# Tuning a nanobody against nitrogen regulatory protein P-II

The target is the nitrogen regulatory protein P-II from Desulfosporosinus.

Target sequence: MKKIEAIIRPEKLDDVKEALSKNWINRLTNSYVFGSGKQQGYIKVYRNVEFDAYFIPKMKVEIVVKDEDVEKVVKIITEMSRTGMIGDGKILIATVEDAVGIRTGGSGERGL

Starting nanobody: EVQLVESGGGLVQAGGSLRLSCVASGITLANDPLAWYRQPPGNERDWVATILEERIAYADSVKGRFTVSRDNAKNTLYLQMNSLEPEDTATYYCWDVPRNIWGQGTLVTVSS

Modelled complex:
């Protein structure tokens, strides 16, 4: 099993979710985050104290899939999210040792 | 029904000013991170500014010309746009970040 963690532009979230749903991938979690990188915002806080702030909103999408589905999911997210400009985001792929369903107690793929 | 409604767009000559409003109904904006985005004709939607509590970040292209403010009593987010340039021509959207709710947009056209 792999965990796919994608940081994408917020305006791309609905397109990504729709495309994943059309490919029968409906078990995902999304949350908002504030990102930095080459596309940094500038913040002046009260009394002109300057510090770099990571206030550019991004959406984090988290999906756990079988190993054979990883390439498909990455392709969908990439194609639906890409603009070609700095700030398109990143996808991290990590191994998941086990998953446990809280309601059922099912483990491994049955814990999904 | 939860809605965000932008208003205040229109036609303005270069060097002019406009003040955009985003009025919320069905939710209270007071504690939410909020953002302004814009979509130039035929282009992707771009980040303009974010307000999170007392902190405000701006895209480099608008810094010094645009100002974000919030009036909690009126449940309204504002964007004051000064020294407008033709490159500022776009549909402007407000976005409630944690709720992932976008307004319908208001068109700003800056003529040379």
């Amino acid at each position: 099993m792999k965990k796919i963690e994608a940081i994408i532009r917020p305006e791309k979230l609905d397109d990504v979710k729709e495309a994943l749903s059309k490919n029968w991938i409906n078990r995902l979690t999304n949350s908002y985050v504030f990102g930095s990188g080459k596309q940094q915002g500038y913040i002046k806080v009260y009394r002109n104290v300057e510090f770099d702030a990571y206030f550019i909103p991004k959406m984090k999408v988290e999906i756990v899939v079988k190993d054979e589905d990883v390439e498909k999911v990455v392709k969908i997210i990439t194609e639906m999210s890409r603009t070609g400009m700095i700030g398109d985001g990143k996808i991290l792929i990590a191994t998941v040792e086990d998953a446990v369903g809280i309601r059922t107690g099912g483990s491994g793929e049955r814990g999904l | 029904e939860v809605q965000l409604v932008e208003s205040g767009g229109g036609l303005v000559q270069a060097g002019g000013s406009l003040r955009l409003s985003c009025v919320a109904s069905g939710i209270t904006l007071a504690n939410d991170p909020l953002a302004w985005y814009r979509q130039p004709p035929g282009n992707e939607r771009d980040w303009v500014a974010t307000i999170l509590e007392e902190r405000i970040a701006y895209a480099d292209s608008v810094k010094g010309r645009f100002t974000v403010s919030r009036d909690n009593a009126k449940n309204t987010l504002y964007l004051q746009m000064n020294s407008l340039e033709p490159e500022d021509t776009a549909t402007y959207y407000c976005w409630d970040v944690p709720r992932n709710i976008w307004g319908q947009g208001t068109l700003v056209t800056v003529s040379s």

The site combines a largely hydrophobic patch (target P10, Y32, F34, F55, I56, P57 and M59) with charged helical residues, including E11 and K12. Numbering runs sequentially along each chain and follows no antibody scheme.

All structures and outcomes here are computed predictions, unverified by experiment. Each candidate makes swaps in the binder and is compared with the working design, the best so far, which it replaces only if it does better.

## P33Y/A57Y

If P33Y/A57Y goes into the binder, is the complex more or less stable? Less stable, in the prediction.

Binder P33 in CDR1 rests on target F34, and A57 in CDR2 on target F55. With tyrosines at both, the binder cannot be placed reliably. Crowding is plausible, though neither swap can be singled out.

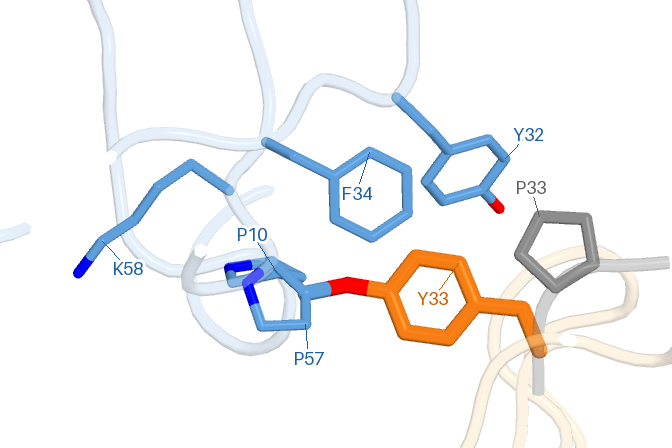
P33Y is shown with target P10, Y32, F34, P57 and K58, with the old side chain gray, the new one orange and the target's residues blue. Here and below, any dashes link polar atoms that lie close in one sampled model; the discussion ignores those that don't recur across predictions.

## Y58I/P98V

Is Y58I/P98V neutral as far as binding goes? No, it is predicted to be detrimental.

Binder Y58 in CDR2 has no consistent partner, while P98 in CDR3 lies against target Y32. The candidate's pose is uncertain, but losing proline may loosen the loop.

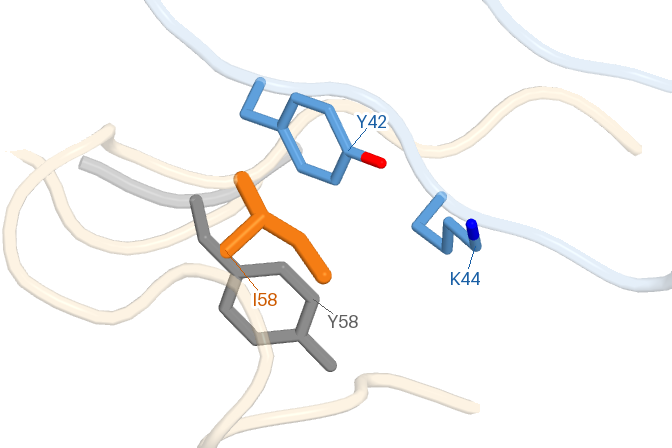
Y58I appears with target Y42 and K44.

## I56F/A57Y

How does I56F/A57Y look for binding? Poor; predicted binding deteriorates.

In CDR2, I56 only grazes target F55, while A57 sits against it. No dependable pose emerges, perhaps because adjacent aromatic rings are too bulky here.

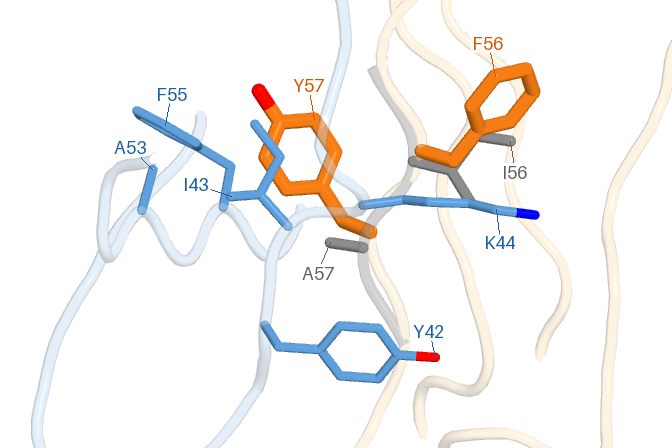
A57Y and I56F are drawn with target Y42, I43, K44, A53 and F55.

## I56K/N100V

Would I56K/N100V make the complex more or less stable? Less stable, as modelled.

Both positions are peripheral: binder I56 brushes target F55, and N100 in CDR3 brushes target L13 and D14. Such faint contacts do not explain the loss, and the new ones are unresolved.

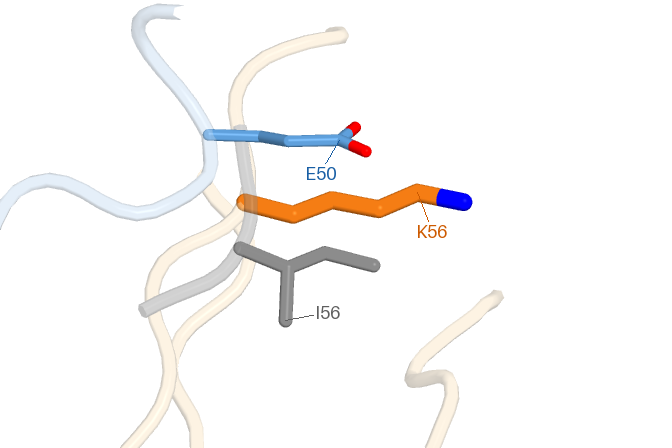
I56K is shown with target E50.

## I56F/P98Y

Is I56F/P98Y a neutral change? No, it is expected to harm binding.

Large rings replace binder I56, at the edge of target F55, and binder P98, against target Y32. Aromatic pairing might seem attractive, but there is no trustworthy pose to support it.

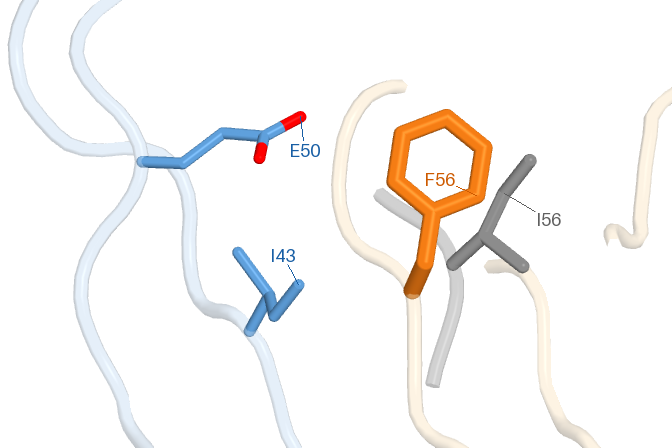
I56F appears with target I43 and E50.

## L52D/I56M

How does binding fare with L52D/I56M? Poorly; it is predicted to weaken.

Binder L52 in CDR2 leans on target F55, which binder I56 hardly reaches. Aspartate may put an unwelcome charge beside that ring, although the pose is unsettled and methionine could contribute.

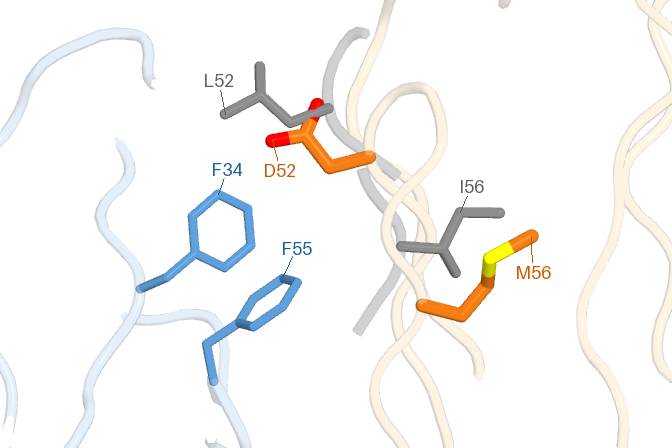
I56M and L52D are drawn with target F34 and F55.

## P33F/N100D

With P33F/N100D, is the complex more or less stable? The prediction is less stable.

Binder P33, on target F34, grows much larger, and binder N100 turns acidic near target D14. Crowding or charge repulsion could be responsible, but no clear binding mode remains to tell them apart.

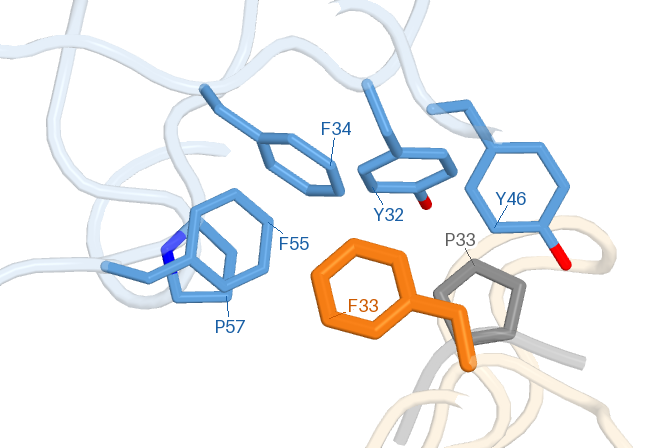
P33F is shown with target Y32, F34, Y46, F55 and P57.

## L52H/V97I

Is L52H/V97I neutral for binding? Yes, about neutral in the prediction.

Binder H52 keeps leucine's contact with target F55. In CDR3, I97 retains valine's partners, target Y32 and P57, and also reaches F34. The extra contact brings no net gain in this pairing, so the starting nanobody remains the working design.

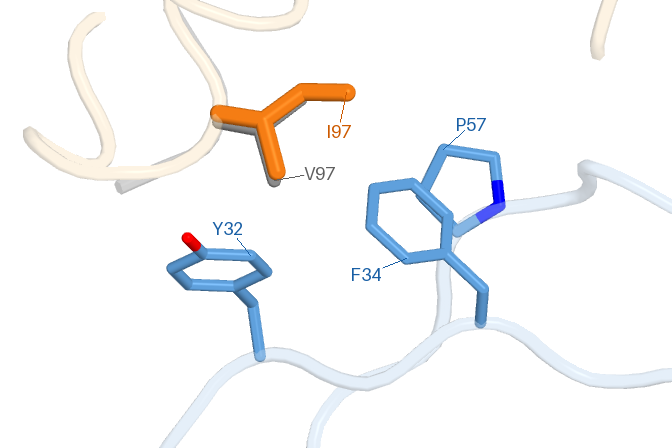
V97I appears with target Y32, F34 and P57.

## T50E/L52Q

How does T50E/L52Q look for binding? Unfavorable; modelled binding declines.

Binder T50 in CDR2 touches target F55 and hydrogen-bonds to its backbone, while binder L52 presses on the same residue. The candidate has no convincing placement, and long polar side chains probably suit this hydrophobic spot badly.

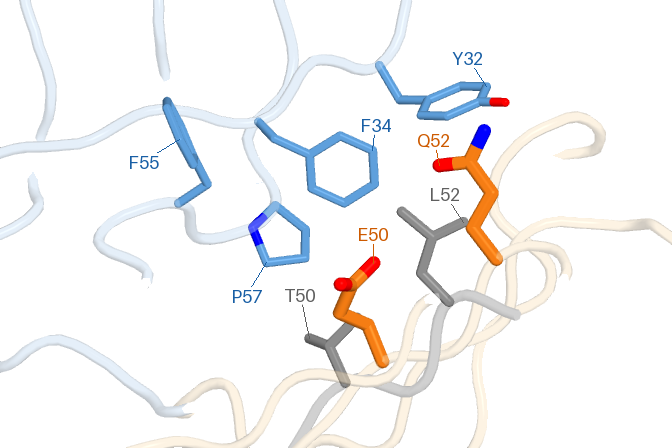
T50E and L52Q are drawn with target Y32, F34, F55 and P57.

## T50L/P98A

If T50L/P98A goes in, does the complex gain or lose stability? It is predicted to lose stability.

Leucine lacks the hydroxyl that binder T50 can offer the backbone of target F55, and alanine removes the proline ring lying on target Y32. Either loss could matter, as the new pose is undetermined.

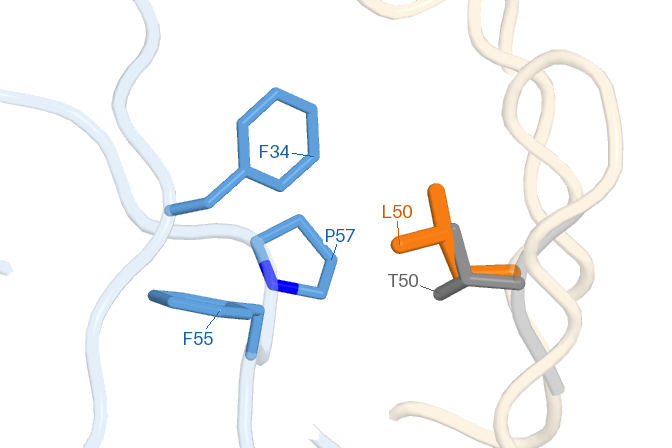
T50L is shown with target F34, F55 and P57.

## T50V/P98A

Is T50V/P98A a neutral change for binding? No, its computed effect is detrimental.

Valine nearly matches threonine's shape, but its side chain cannot hydrogen-bond to target F55. The binder again finds no reliable position. This hints that the hydroxyl matters, yet P98A, shared with the previous candidate, could explain both results.

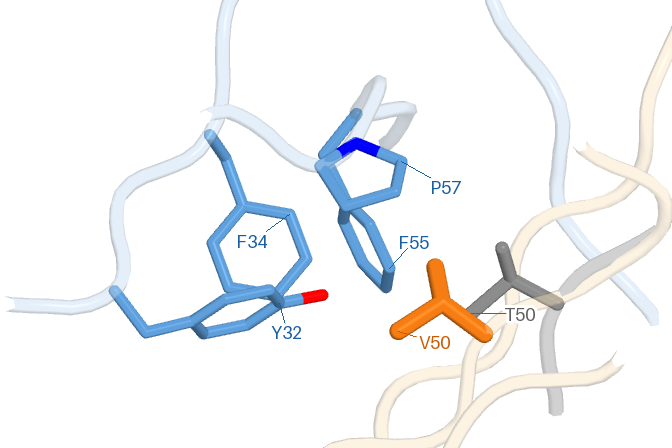
T50V appears with target Y32, F34, F55 and P57.

## A35W/Y58R

What is the outlook for binding with A35W/Y58R? Poor; it is expected to deteriorate.

Binder A35 in CDR1 just reaches target P57, and binder Y58 makes no lasting contact. Tryptophan may overfill alanine's space, though without a credible pose that is only an inference.

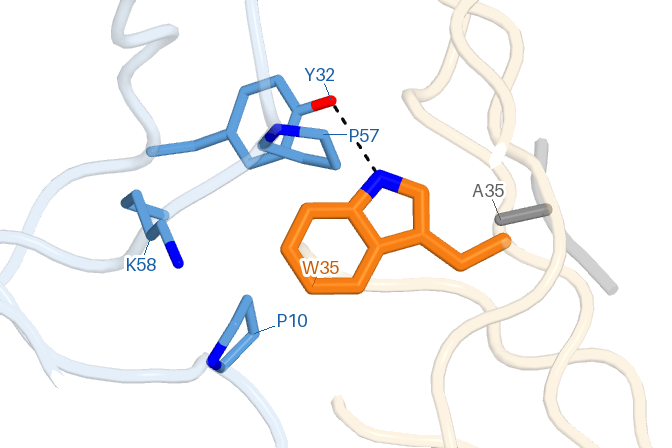
A35W is drawn with target P10, Y32, P57 and K58.

## A57N/Y58F

Does A57N/Y58F leave the complex more or less stable? Less stable, by computation.

Binder A57, against target F55, becomes larger and polar, while its neighbor Y58, with no regular partner, loses a hydroxyl. The new contacts are uncertain, but as with A57Y, limited room at position 57 is a possible cause.

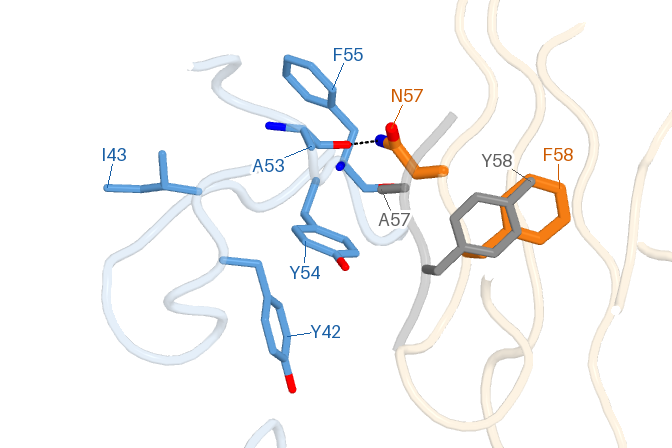
A57N and Y58F are shown with target Y42, I43, A53, Y54 and F55.

## P33I/Y58W

Is binding indifferent to P33I/Y58W? No, it is predicted to suffer.

A branched side chain replaces binder P33 on target F34, and a larger ring replaces the unengaged Y58. The pose is too doubtful to reveal a cause. The working design is still the starting nanobody.

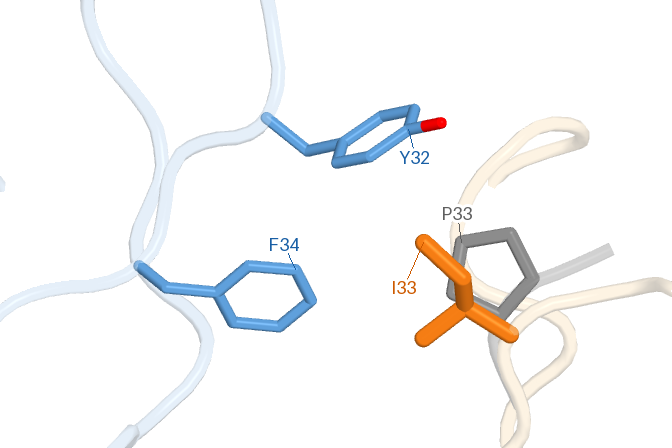
P33I appears with target Y32 and F34.

## A57G/N100H

How does A57G/N100H look for binding? Promising: predicted binding improves.

Binder H100 settles against target L13, where asparagine only skims L13 and D14. Binder G57 gives up most of alanine's contact with target F55, while framework W47 gains contact with that residue. Removing the methyl group may let F55 nestle closer to the tryptophan, and histidine offers a broader face for packing. Neither swap is tested alone, and both enter the working design.

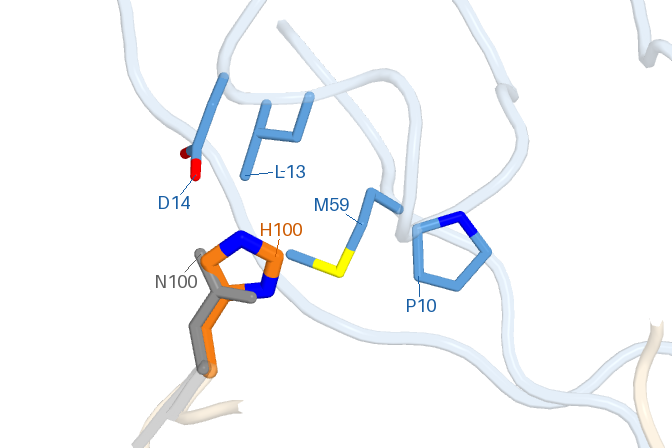
N100H is drawn with target P10, L13, D14 and M59.

## L52I/V97M

If L52I/V97M is added, is the complex more or less stable? More stable, in the prediction.

The swapped residues keep the partners they have in the working design: target F34 and F55 for binder position 52, and target Y32, F34 and P57 for position 97. Flexible methionine and the differently branched isoleucine may simply fit these rings better.

The contacts change elsewhere. Binder W47 gains a hydrogen bond to the backbone of target F55, framework K63 forms a salt bridge with target D52, and binder P33 shifts from target F34 to Y32. This suggests a reseating of the interface, and both swaps are carried forward.

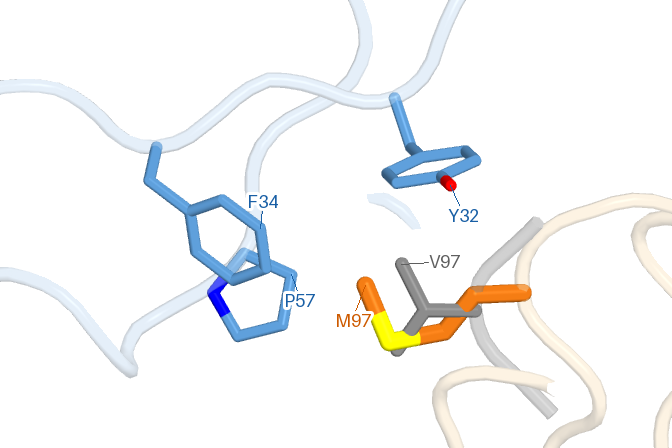
V97M is shown with target Y32, F34 and P57.

## R55W/P98T

Is R55W/P98T neutral as far as binding goes? No, it is predicted to be strongly detrimental.

Binder R55 in CDR2 lies along target F55, whereas tryptophan meets target K44 instead. Binder T98 keeps only a trace of proline's contact with target Y32, and binder W47 loses its hydrogen bond to the F55 backbone. The hold on the aromatic patch appears to loosen in both loops, and neither swap is kept.

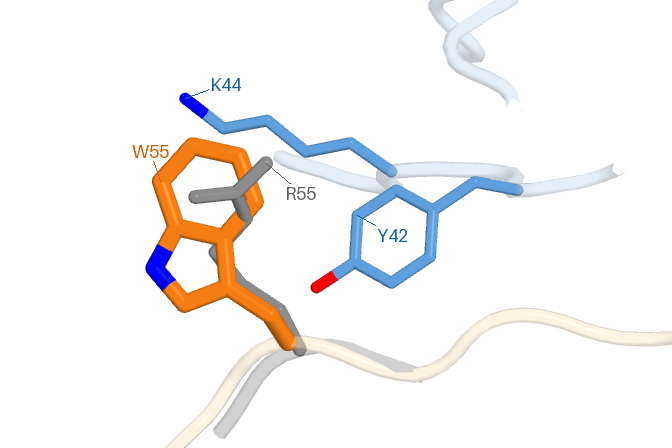
R55W appears with target Y42 and K44, with the old binder laid onto the new pose.

## P33V/W95M

How does P33V/W95M look for binding? Very poor; predicted binding deteriorates sharply.

Binder W95 in CDR3 spans target P10, P57 and M59, but methionine retains only P10. Binder V33 meets target F34 in place of Y32. Binder W47 and H100 lose their hydrogen bonds to target F55 and D14, respectively, and binder M97 leaves target F34.

New packing of binder K63 on target Y42 and binder H100 on target P10 does not compensate. Losing the broad indole ring is a plausible cause, though P33V may share the blame. The working design stands.

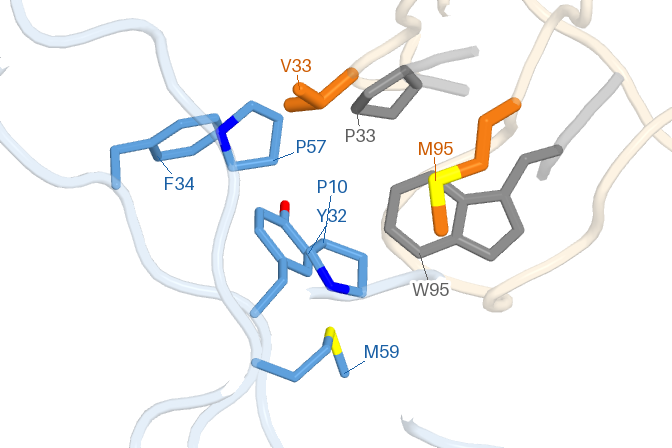
W95M and P33V are drawn with target P10, Y32, F34, P57 and M59.

## The resulting design

The best design carries L52I/A57G/V97M/N100H. It is predicted to bind far better than the starting nanobody, with moderate confidence in the modelled interface.

Final sequence: EVQLVESGGGLVQAGGSLRLSCVASGITLANDPLAWYRQPPGNERDWVATIIEERIGYADSVKGRFTVSRDNAKNTLYLQMNSLEPEDTATYYCWDMPRHIWGQGTLVTVSS

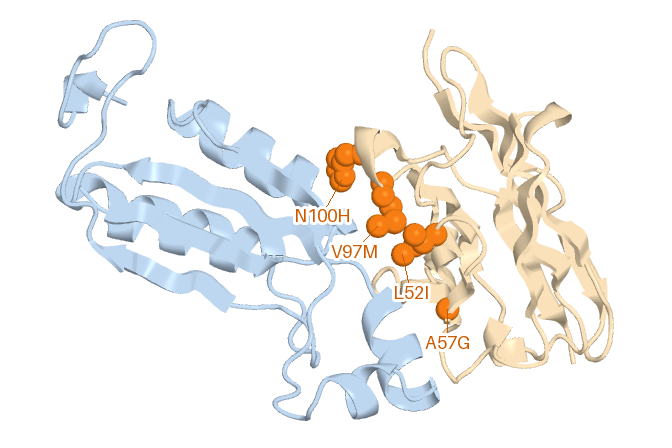
The whole final complex is shown with the target pale blue, the binder pale orange and the side chains that differ from the start as orange spheres.

## What this target wants from a binder

The predictions favor close, mostly hydrophobic packing over target Y32, F34, F55 and P57. Binder W47 and T50 both touch F55 and hydrogen-bond to its backbone, with R55 alongside. Medium-sized nonpolar side chains suit binder positions 52 and 97, and prolines at 33 and 98 meet target Y32. The broad W95 covers target P10, P57 and M59, while binder position 57 does best small.

Around this core, the favored design sets binder H100 against target L13 and D14, and binder R45 and W102 against target E11. Salt bridges join binder E44 to target K12 and binder K63 to target D52.

The predictions disfavor candidates with added bulk at binder positions 33, 35 or 57, acidic residues at 50, 52 or 100, or replacements of T50, R55, I56, Y58, W95 or P98. Because every swap comes paired with another, these preferences are firmer for the combinations than for any single residue.